# Refining a minibinder against an archaeal phosphatase

The target was a dual specificity protein phosphatase family protein from Candidatus Bathyarchaeota archaeon.

Target sequence: METFDLVVGGIHARITKTKAMLGLCPNFNKIDENLWVGGINNPKLLAEQNFKVVVDLRETEDSDYQNFLRNHGVEYVNFKIPDRYGAPPKILAQIVALINEKVGQNQKVIVHCNLGRGRSALTIAAYLVSRGMTPEEALETVKKGRSVTYLNRRQMQSLIKFAEWFQRRPTMKREKTPVV

Starting binder sequence: SLTPEETDDQIDSFFDALLKFFQRIGLKKVTAKDVEDFVKKEVPKYAPSLQGIFKAVAEYLFPAIMAHVAQ

This is the structural model for those sequences.
Amino acid sequence: METFDLVVGGIHARITKTKAMLGLCPNFNKIDENLWVGGINNPKLLAEQNFKVVVDLRETEDSDYQNFLRNHGVEYVNFKIPDRYGAPPKILAQIVALINEKVGQNQKVIVHCNLGRGRSALTIAAYLVSRGMTPEEALETVKKGRSVTYLNRRQMQSLIKFAEWFQRRPTMKREKTPVV
Amino acid sequence: SLTPEETDDQIDSFFDALLKFFQRIGLKKVTAKDVEDFVKKEVPKYAPSLQGIFKAVAEYLFPAIMAHVAQ
Repeated sequence: METFDLVVGGIHARITKTKAMLGLCPNFNKIDENLWVGGINNPKLLAEQNFKVVVDLRETEDSDYQNFLRNHGVEYVNFKIPDRYGAPPKILAQIVALINEKVGQNQKVIVHCNLGRGRSALTIAAYLVSRGMTPEEALETVKKGRSVTYLNRRQMQSLIKFAEWFQRRPTMKREKTPVV
Repeated sequence: SLTPEETDDQIDSFFDALLKFFQRIGLKKVTAKDVEDFVKKEVPKYAPSLQGIFKAVAEYLFPAIMAHVAQ
């Protein structure tokens, strides 16, 4: 990525975050049925938008945010992923399993980090891979839904490793169906 | 020059400072003079390659967004 695109995208994401924290606009986008990706938002907006489950990938404790969501009937789950890093395949699998469970119950889910560029996009891409997409197809799908999406080298490698791990795991019923 | 990570860190630091500035003064009370003073104090802390865009964000882009909100 060129320096201009990095800077402009970074500025755009942070302006969107600021506006969202002030309750002025959403900092999230729909990726699939009942599944949304984003950065941090004013928790009042998340409740007003009828999100039932918030999956927060930030490494920081945010007691006021967490308490507000829970007090408004929103389930809050935190999987701490260090900023600018990916996650081990088993951690991504745990998050993907939670997403599958909640979406399968027809609950509106948001997966978010701070800016909604890397960690949350990686996690949604992992979910799409578990649903049969290649890493490249999954990332393209997330980018189409949320244009500020940007996976650094570590996060891209994390997605590729998850895809390989998922195909090789003991329940390999998700391997490519036999070609007839 | 700056790495992509160092660039991102400076953008993050600048926006943190900018948000705290507006929070401290109050959105409806901030003046053009207040912004000018903030820019003169804050922007020189960052890499020369970022100073132009940070100045433009503080003086034009961010106030325009906030003025829209205040109405």

All structures and binding outcomes described here were predicted by computation, not measured.

## Design 1: Pro4→Phe and Phe15→Leu

Swapping Pro4→Phe and Phe15→Leu in the binder's first helix was predicted to make it bind far worse than the starting design, which remained the running best. Pro4 had only grazed target Leu6, whereas Phe15 had rested against target Ile11, Arg14 and Ile15. The variant could not be placed reliably on the target. Leucine may have been too small to replace the aromatic ring, but either swap could have contributed.

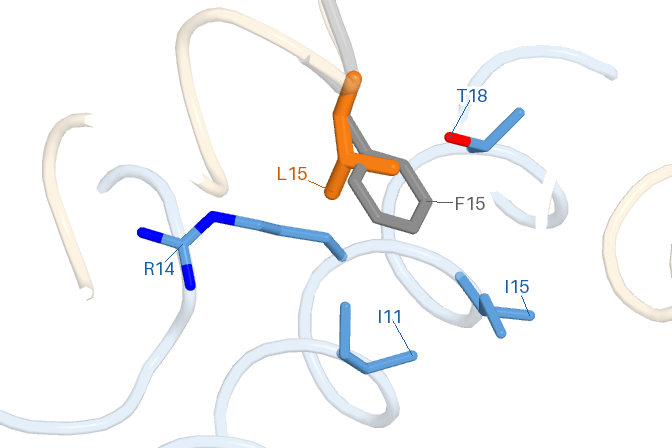
Phe15→Leu is overlaid on the earlier design's pose, with the old side chain gray, the new one orange, and target Ile11, Arg14, Ile15 and Thr18 blue. These views use one predicted model apiece and draw its polar contacts as dashes; the text counts only contacts that most of the models share.

## Design 2: Thr7→Ile and Asp8→Glu

In the modelled complex, the variant with Thr7→Ile and Asp8→Glu bound more favorably than the running best. Binder position 7 still lay against target Leu6, now with a wholly nonpolar side chain. Asp8 had formed salt bridges with target Arg14 and Arg84; the longer Glu8 instead reached target Arg117 and touched Leu6. Elsewhere, binder Asp12 gained a salt bridge to target Arg84, and binder Ile11 lost contact with target Val7. Better nonpolar packing or the rearranged charge pairs could explain the gain. Both swaps were carried forward.

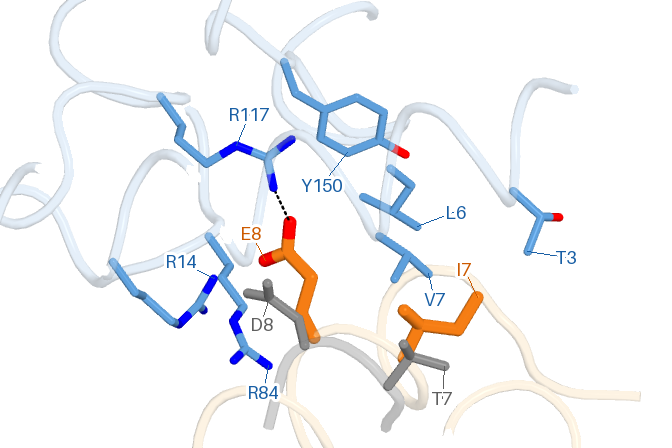
Thr7→Ile and Asp8→Glu are shown with target Leu6, Val7, Arg14, Arg84 and Arg117.

## Design 3: Asp12→Asn

Asp12→Asn left a far weaker predicted binder than the running best. Binder Asp12 had paired with both Arg14 and Arg84 of the target, and with asparagine no dependable binding arrangement emerged. Because asparagine is similar in size but neutral, the negative charge was probably what mattered. Asp12 stayed.

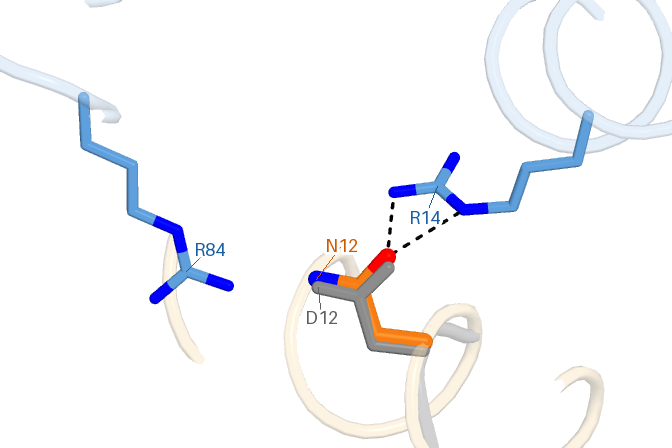
Asp12→Asn is shown with target Arg14 and Arg84.

## Design 4: Val69→Ala

As a result of Val69→Ala, in the binder's third helix, predicted affinity rose. Valine had touched target Leu22 and Leu24, while alanine kept only Leu22. At the other end of the interface, binder Ile7 gained a contact with target Val7. The smaller side chain may have let the binder settle better, although the local contacts did not explain the gain. This design became the running best.

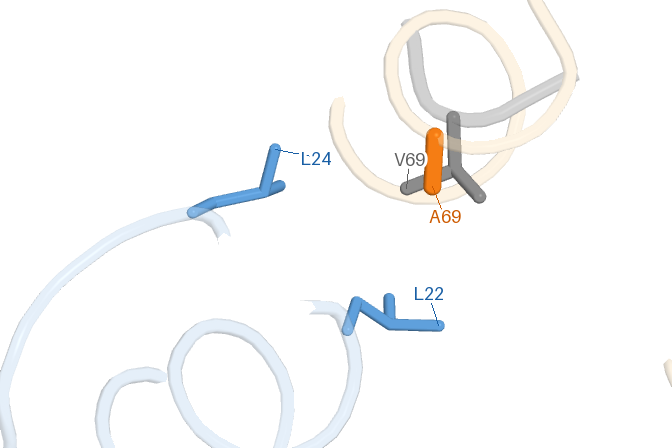
Val69→Ala is shown beside target Leu22 and Leu24.

## Design 5: Asp9→Gln and Phe15→Lys

Together, Asp9→Gln and Phe15→Lys were predicted to make binding far worse. Binder Asp9 had formed a salt bridge with target Arg84, and Phe15 had covered target Ile11, Arg14 and Ile15. The variant gave no trustworthy model of the complex. Removing a charge partner from an arginine and placing a charge against two isoleucines were both plausible causes. Neither swap was kept.

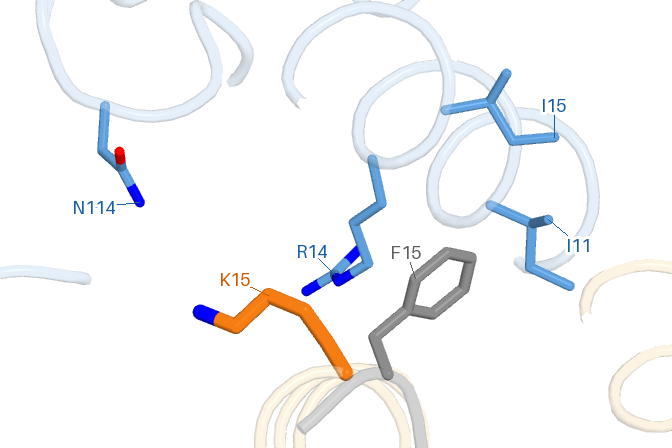
Phe15→Lys is shown with target Ile11, Arg14, Ile15 and Asn114.

## Design 6: Phe15→Ile and Ile53→Phe

The variant carrying Phe15→Ile and Ile53→Phe was computed to bind far less favorably than the running best and was discarded. Binder Ile53, in the third helix, had sat against target Val7 and Ile11, next to the patch covered by binder Phe15. The new contacts were unknown because the binder's placement was uncertain. One swap may have left a gap, or the other may have caused crowding.

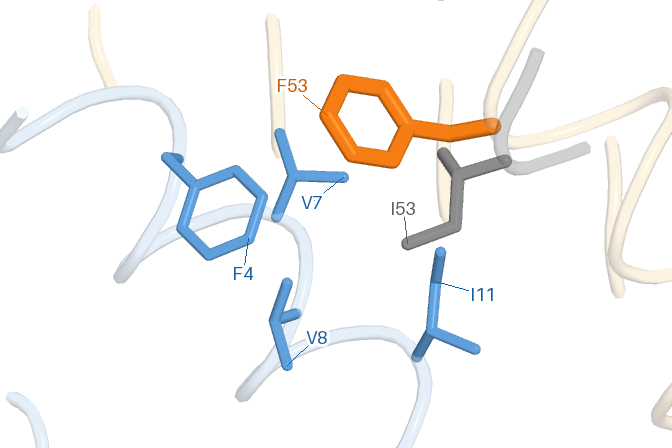
Ile53→Phe is shown with target Phe4, Val7, Val8 and Ile11.

## Design 7: Glu5→Asp

Glu5→Asp produced a stronger predicted binder. The shorter acid kept the salt bridge to target Arg154 and added a backbone hydrogen bond with target Arg84. Binder Glu8 also came to lie against that arginine, while binder Ile7 lost its contact with target Val7. Removing one methylene group seemed to bring this end of the helix closer to the Arg84 loop without giving up the charge pair. The swap joined the running best.

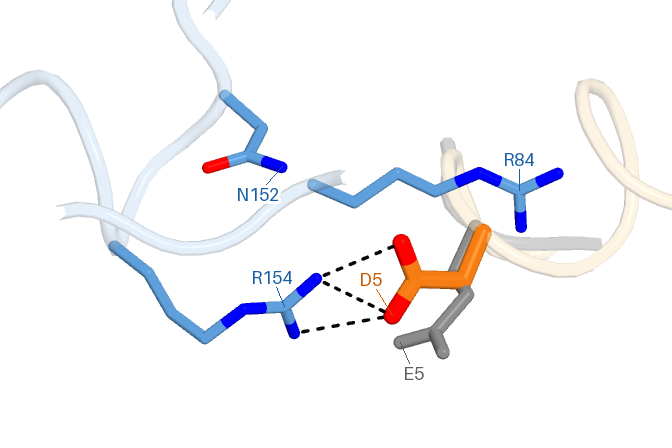
Glu5→Asp is shown with target Arg84, Asn152 and Arg154.

## Design 8: Leu61→Phe

With Leu61→Phe, predicted affinity was about unchanged. Binder Leu61 had made good contact with target Ile15, whereas the larger phenylalanine only brushed it. The position apparently tolerated a ring but drew no benefit from the extra bulk, and the running best retained leucine.

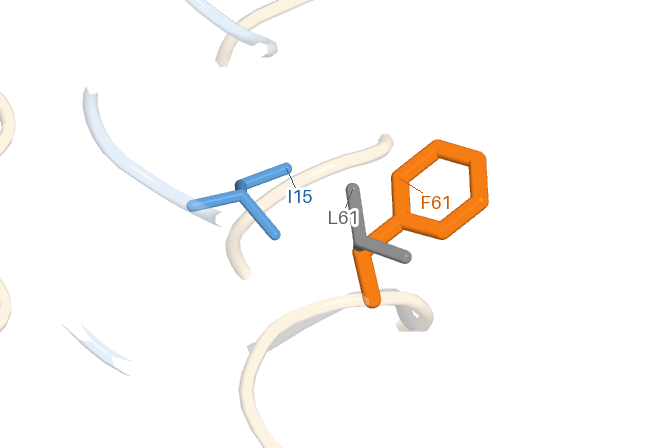
Leu61→Phe is shown beside target Ile15.

## Design 9: Pro4→Met and Ile11→Thr

Pro4→Met and Ile11→Thr made the binder bind worse in the prediction and were not kept. Methionine touched target Leu6, as proline had. Binder Ile11 had spanned target Gly10, Ile11 and Arg14, but threonine reached only Arg14. A smaller, more polar side chain probably covered this surface less well, though its effect was not isolated.

Other contacts changed too. Binder Asp5 lost its hydrogen bond, and binder Ile7 and Glu8 left target Leu6, with Ile7 meeting target Val7 instead. Binder Asp16 gained a salt bridge to target Lys17, but binder Asp12 came close to the like charge of target Asp83.

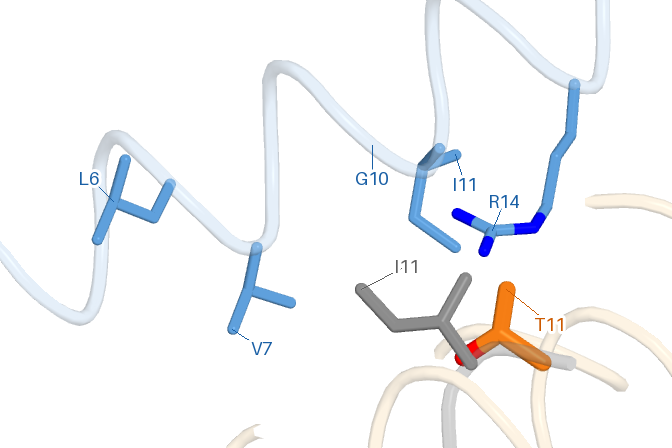
Binder Ile11→Thr is shown with target Leu6, Val7, Gly10, Ile11 and Arg14.

## Design 10: Phe15→Met

In the modelled complex, the Phe15→Met variant bound far less favorably than the running best. Methionine retained the contact with target Arg14 but lost target Ile11 and Ile15. Unlike the earlier swaps at this position, this one stood alone, and it suggested that nonpolar character was not enough. The broad, rigid ring was probably needed to span both isoleucines, and Phe15 stayed.

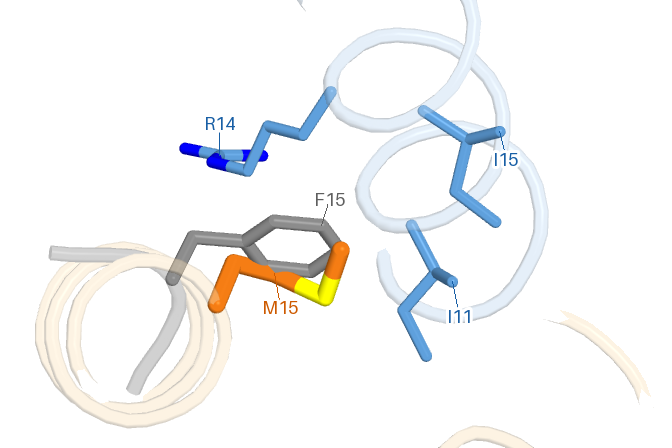
Phe15→Met is shown with target Ile11, Arg14 and Ile15.

## Design 11: Asp5→Ala

Asp5→Ala left the binder far weaker by prediction and was rejected. Alanine lost the salt bridge to target Arg154 and the hydrogen bond with target Arg84, which it scarcely reached. Binder Glu8 also parted from target Arg84 and Arg117, suggesting that Asp5 helped hold its neighbor in position.

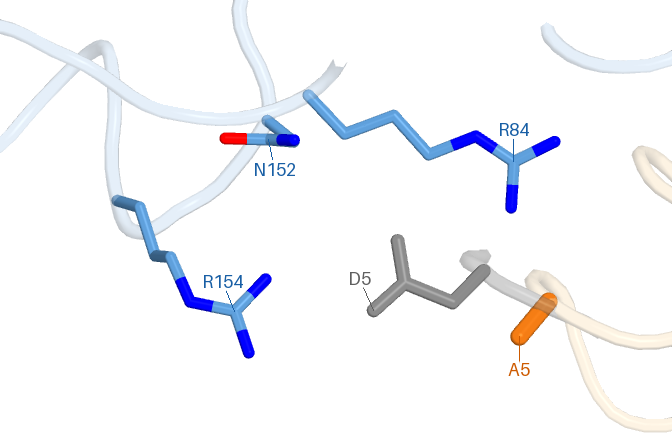
Asp5→Ala is shown with target Arg84, Asn152 and Arg154.

## Design 12: Asp12→Trp and Ile65→Gln

As a result of Asp12→Trp and Ile65→Gln, predicted affinity fell sharply. Binder Asp12 had bridged target Arg14 and Arg84, and binder Ile65 had leaned on target Ile15 and Lys19. No reliable bound structure was obtained for the variant. Loss of the acid may have been sufficient, as with Asp12→Asn, so little could be concluded about position 65. Both swaps were dropped.

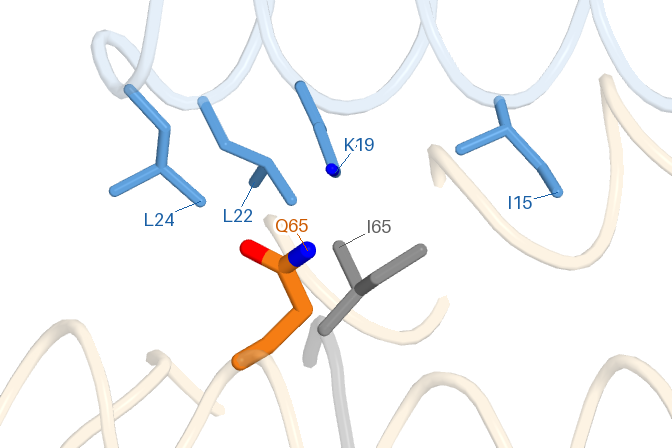
Ile65→Gln is shown with target Ile15, Lys19, Leu22 and Leu24.

## Design 13: Asp5→Asn

Asp5→Asn was predicted to make the binder bind far worse. Asparagine preserved the backbone hydrogen bond with target Arg84 but could not form the salt bridge to target Arg154. This separated the two roles of Asp5 and implied that the hydrogen bond alone was insufficient without the charge. Aspartate was retained.

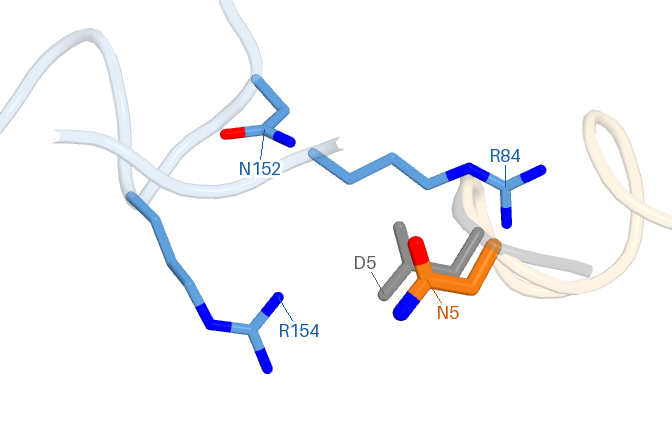
Asp5→Asn is shown with target Arg84, Asn152 and Arg154.

## Design 14: Asp5→Ser and Asp12→Glu

The variant with Asp5→Ser and Asp12→Glu was computed to bind far less favorably than the running best and was set aside. Serine lost target Arg154 and made only a glancing contact with target Arg84. Glu12 still paired with Arg84 but no longer with target Arg14. Binder Ile11 and Phe54 both lost contact with target Ile11, although the former gained target Val7. The missing charge at position 5 could account for the result, leaving the cost of a longer acid at position 12 uncertain.

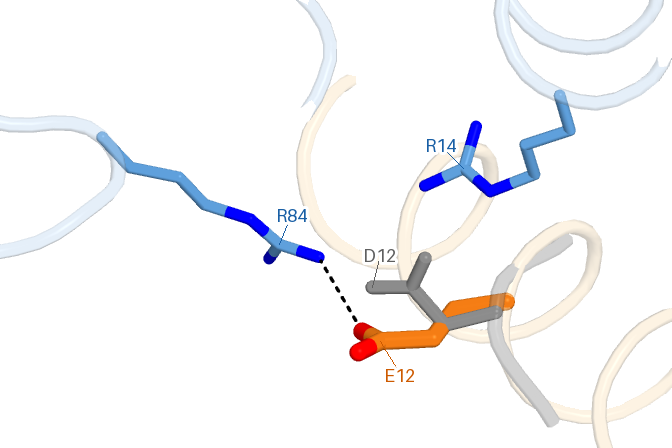
Asp12→Glu is shown with target Arg14 and Arg84.

## Design 15: Leu50→Thr

Leu50→Thr, in the third helix, yielded a weaker predicted binder. Leucine had nestled against target Val7, which the shorter, more polar threonine hardly reached. Binder Ile7 picked up a contact with that valine, while binder Glu8 lost target Leu6. The site appeared to prefer the reach and nonpolar surface of leucine, which was kept.

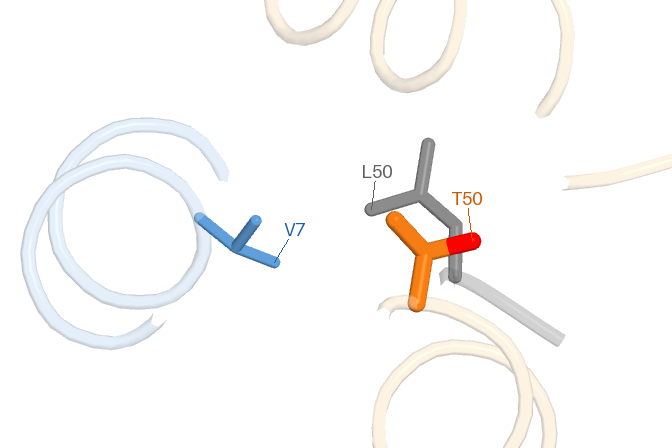
Leu50→Thr is shown beside target Val7.

## Design 16: Glu8→Trp

With Glu8→Trp, predicted affinity fell. Binder Glu8 had by now been touching target Leu6 and Arg84 and forming salt bridges with target Arg14 and Arg117. Tryptophan instead lay against target Val7, Gly10 and Arg14, and the whole binder shifted. Binder Leu19 gained target Met21 and Leu22, and binder Phe22 also met that leucine, but binder Pro4 left target Leu6 and Asp5 lost both its polar interactions. The new packing apparently did not repay these losses, and the swap was rejected.

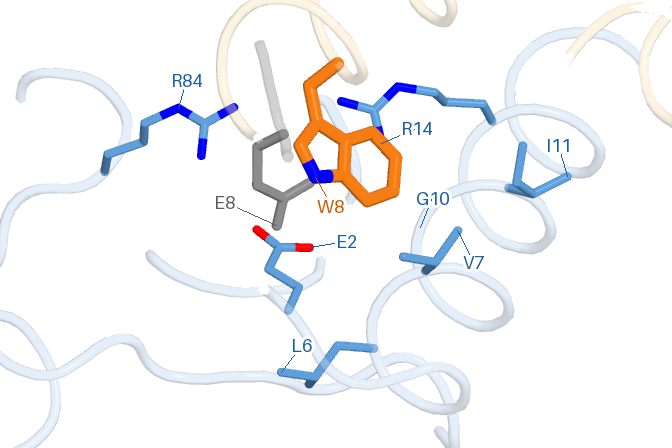
Glu8→Trp is shown with target Leu6, Val7, Gly10, Arg14 and Arg84.

## Design 17: Glu8→Met

Glu8→Met was predicted to make binding worse. Methionine preserved the contacts with target Leu6 and Arg84 but lost the salt bridges to target Arg14 and Arg117. Binder Asp12 gained packing against Arg14 as binder Ile11 lost it. Together with the tryptophan result, this suggested that glutamate contributed charge as well as shape. Glu8 stayed.

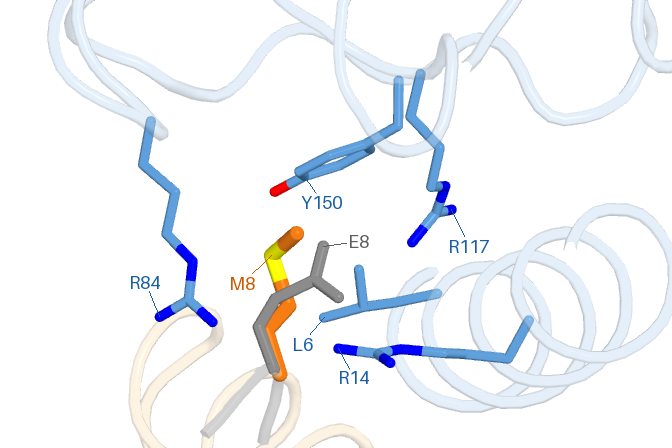
Glu8→Met is shown with target Leu6, Arg14, Arg84, Arg117 and Tyr150.

## The final design

Design 7 was the best overall. It carried Glu5→Asp, Thr7→Ile, Asp8→Glu and Val69→Ala, and was predicted to bind far better than the start, with a confidently modelled interface.

Final binder sequence: SLTPDEIEDQIDSFFDALLKFFQRIGLKKVTAKDVEDFVKKEVPKYAPSLQGIFKAVAEYLFPAIMAHAAQ

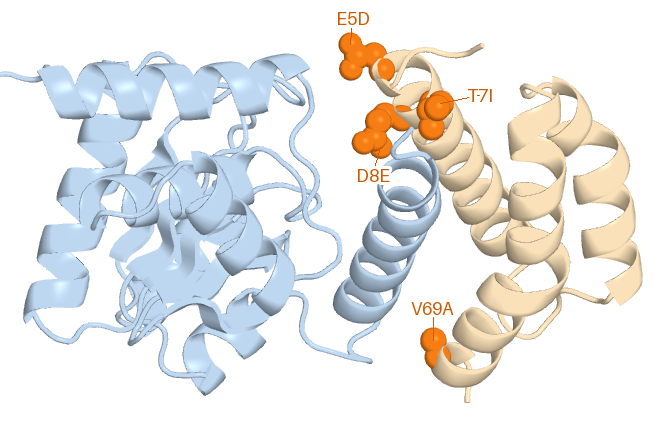
The final complex is shown with the target pale blue, the binder pale orange, and side chains that differ from the start as orange spheres.

## What this target wants from a binder

The predictions favored a row of acids on the binder's first helix facing the target's arginines: Asp5 with Arg154, Glu8 with Arg14 and Arg117, and Asp12 with Arg14 and Arg84. Aspartate was preferred to glutamate at position 5. Binder Asp9 also paired with target Arg84, but was never changed alone.

They also favored nonpolar cover along the target helix bearing Leu6, Val7, Ile11 and Ile15. The clearest preferences were for the binder's aromatic Phe15 and aliphatic Leu50, while support for binder Ile7, Ile11, Ile53 and Ile65 came only from paired swaps. Position 61 accepted leucine or phenylalanine, and position 69 did better with alanine than valine.

The changes to avoid, according to the predictions, were neutralizing binder positions 5, 8 or 12, replacing the ring at position 15, and putting a short polar side chain at position 50.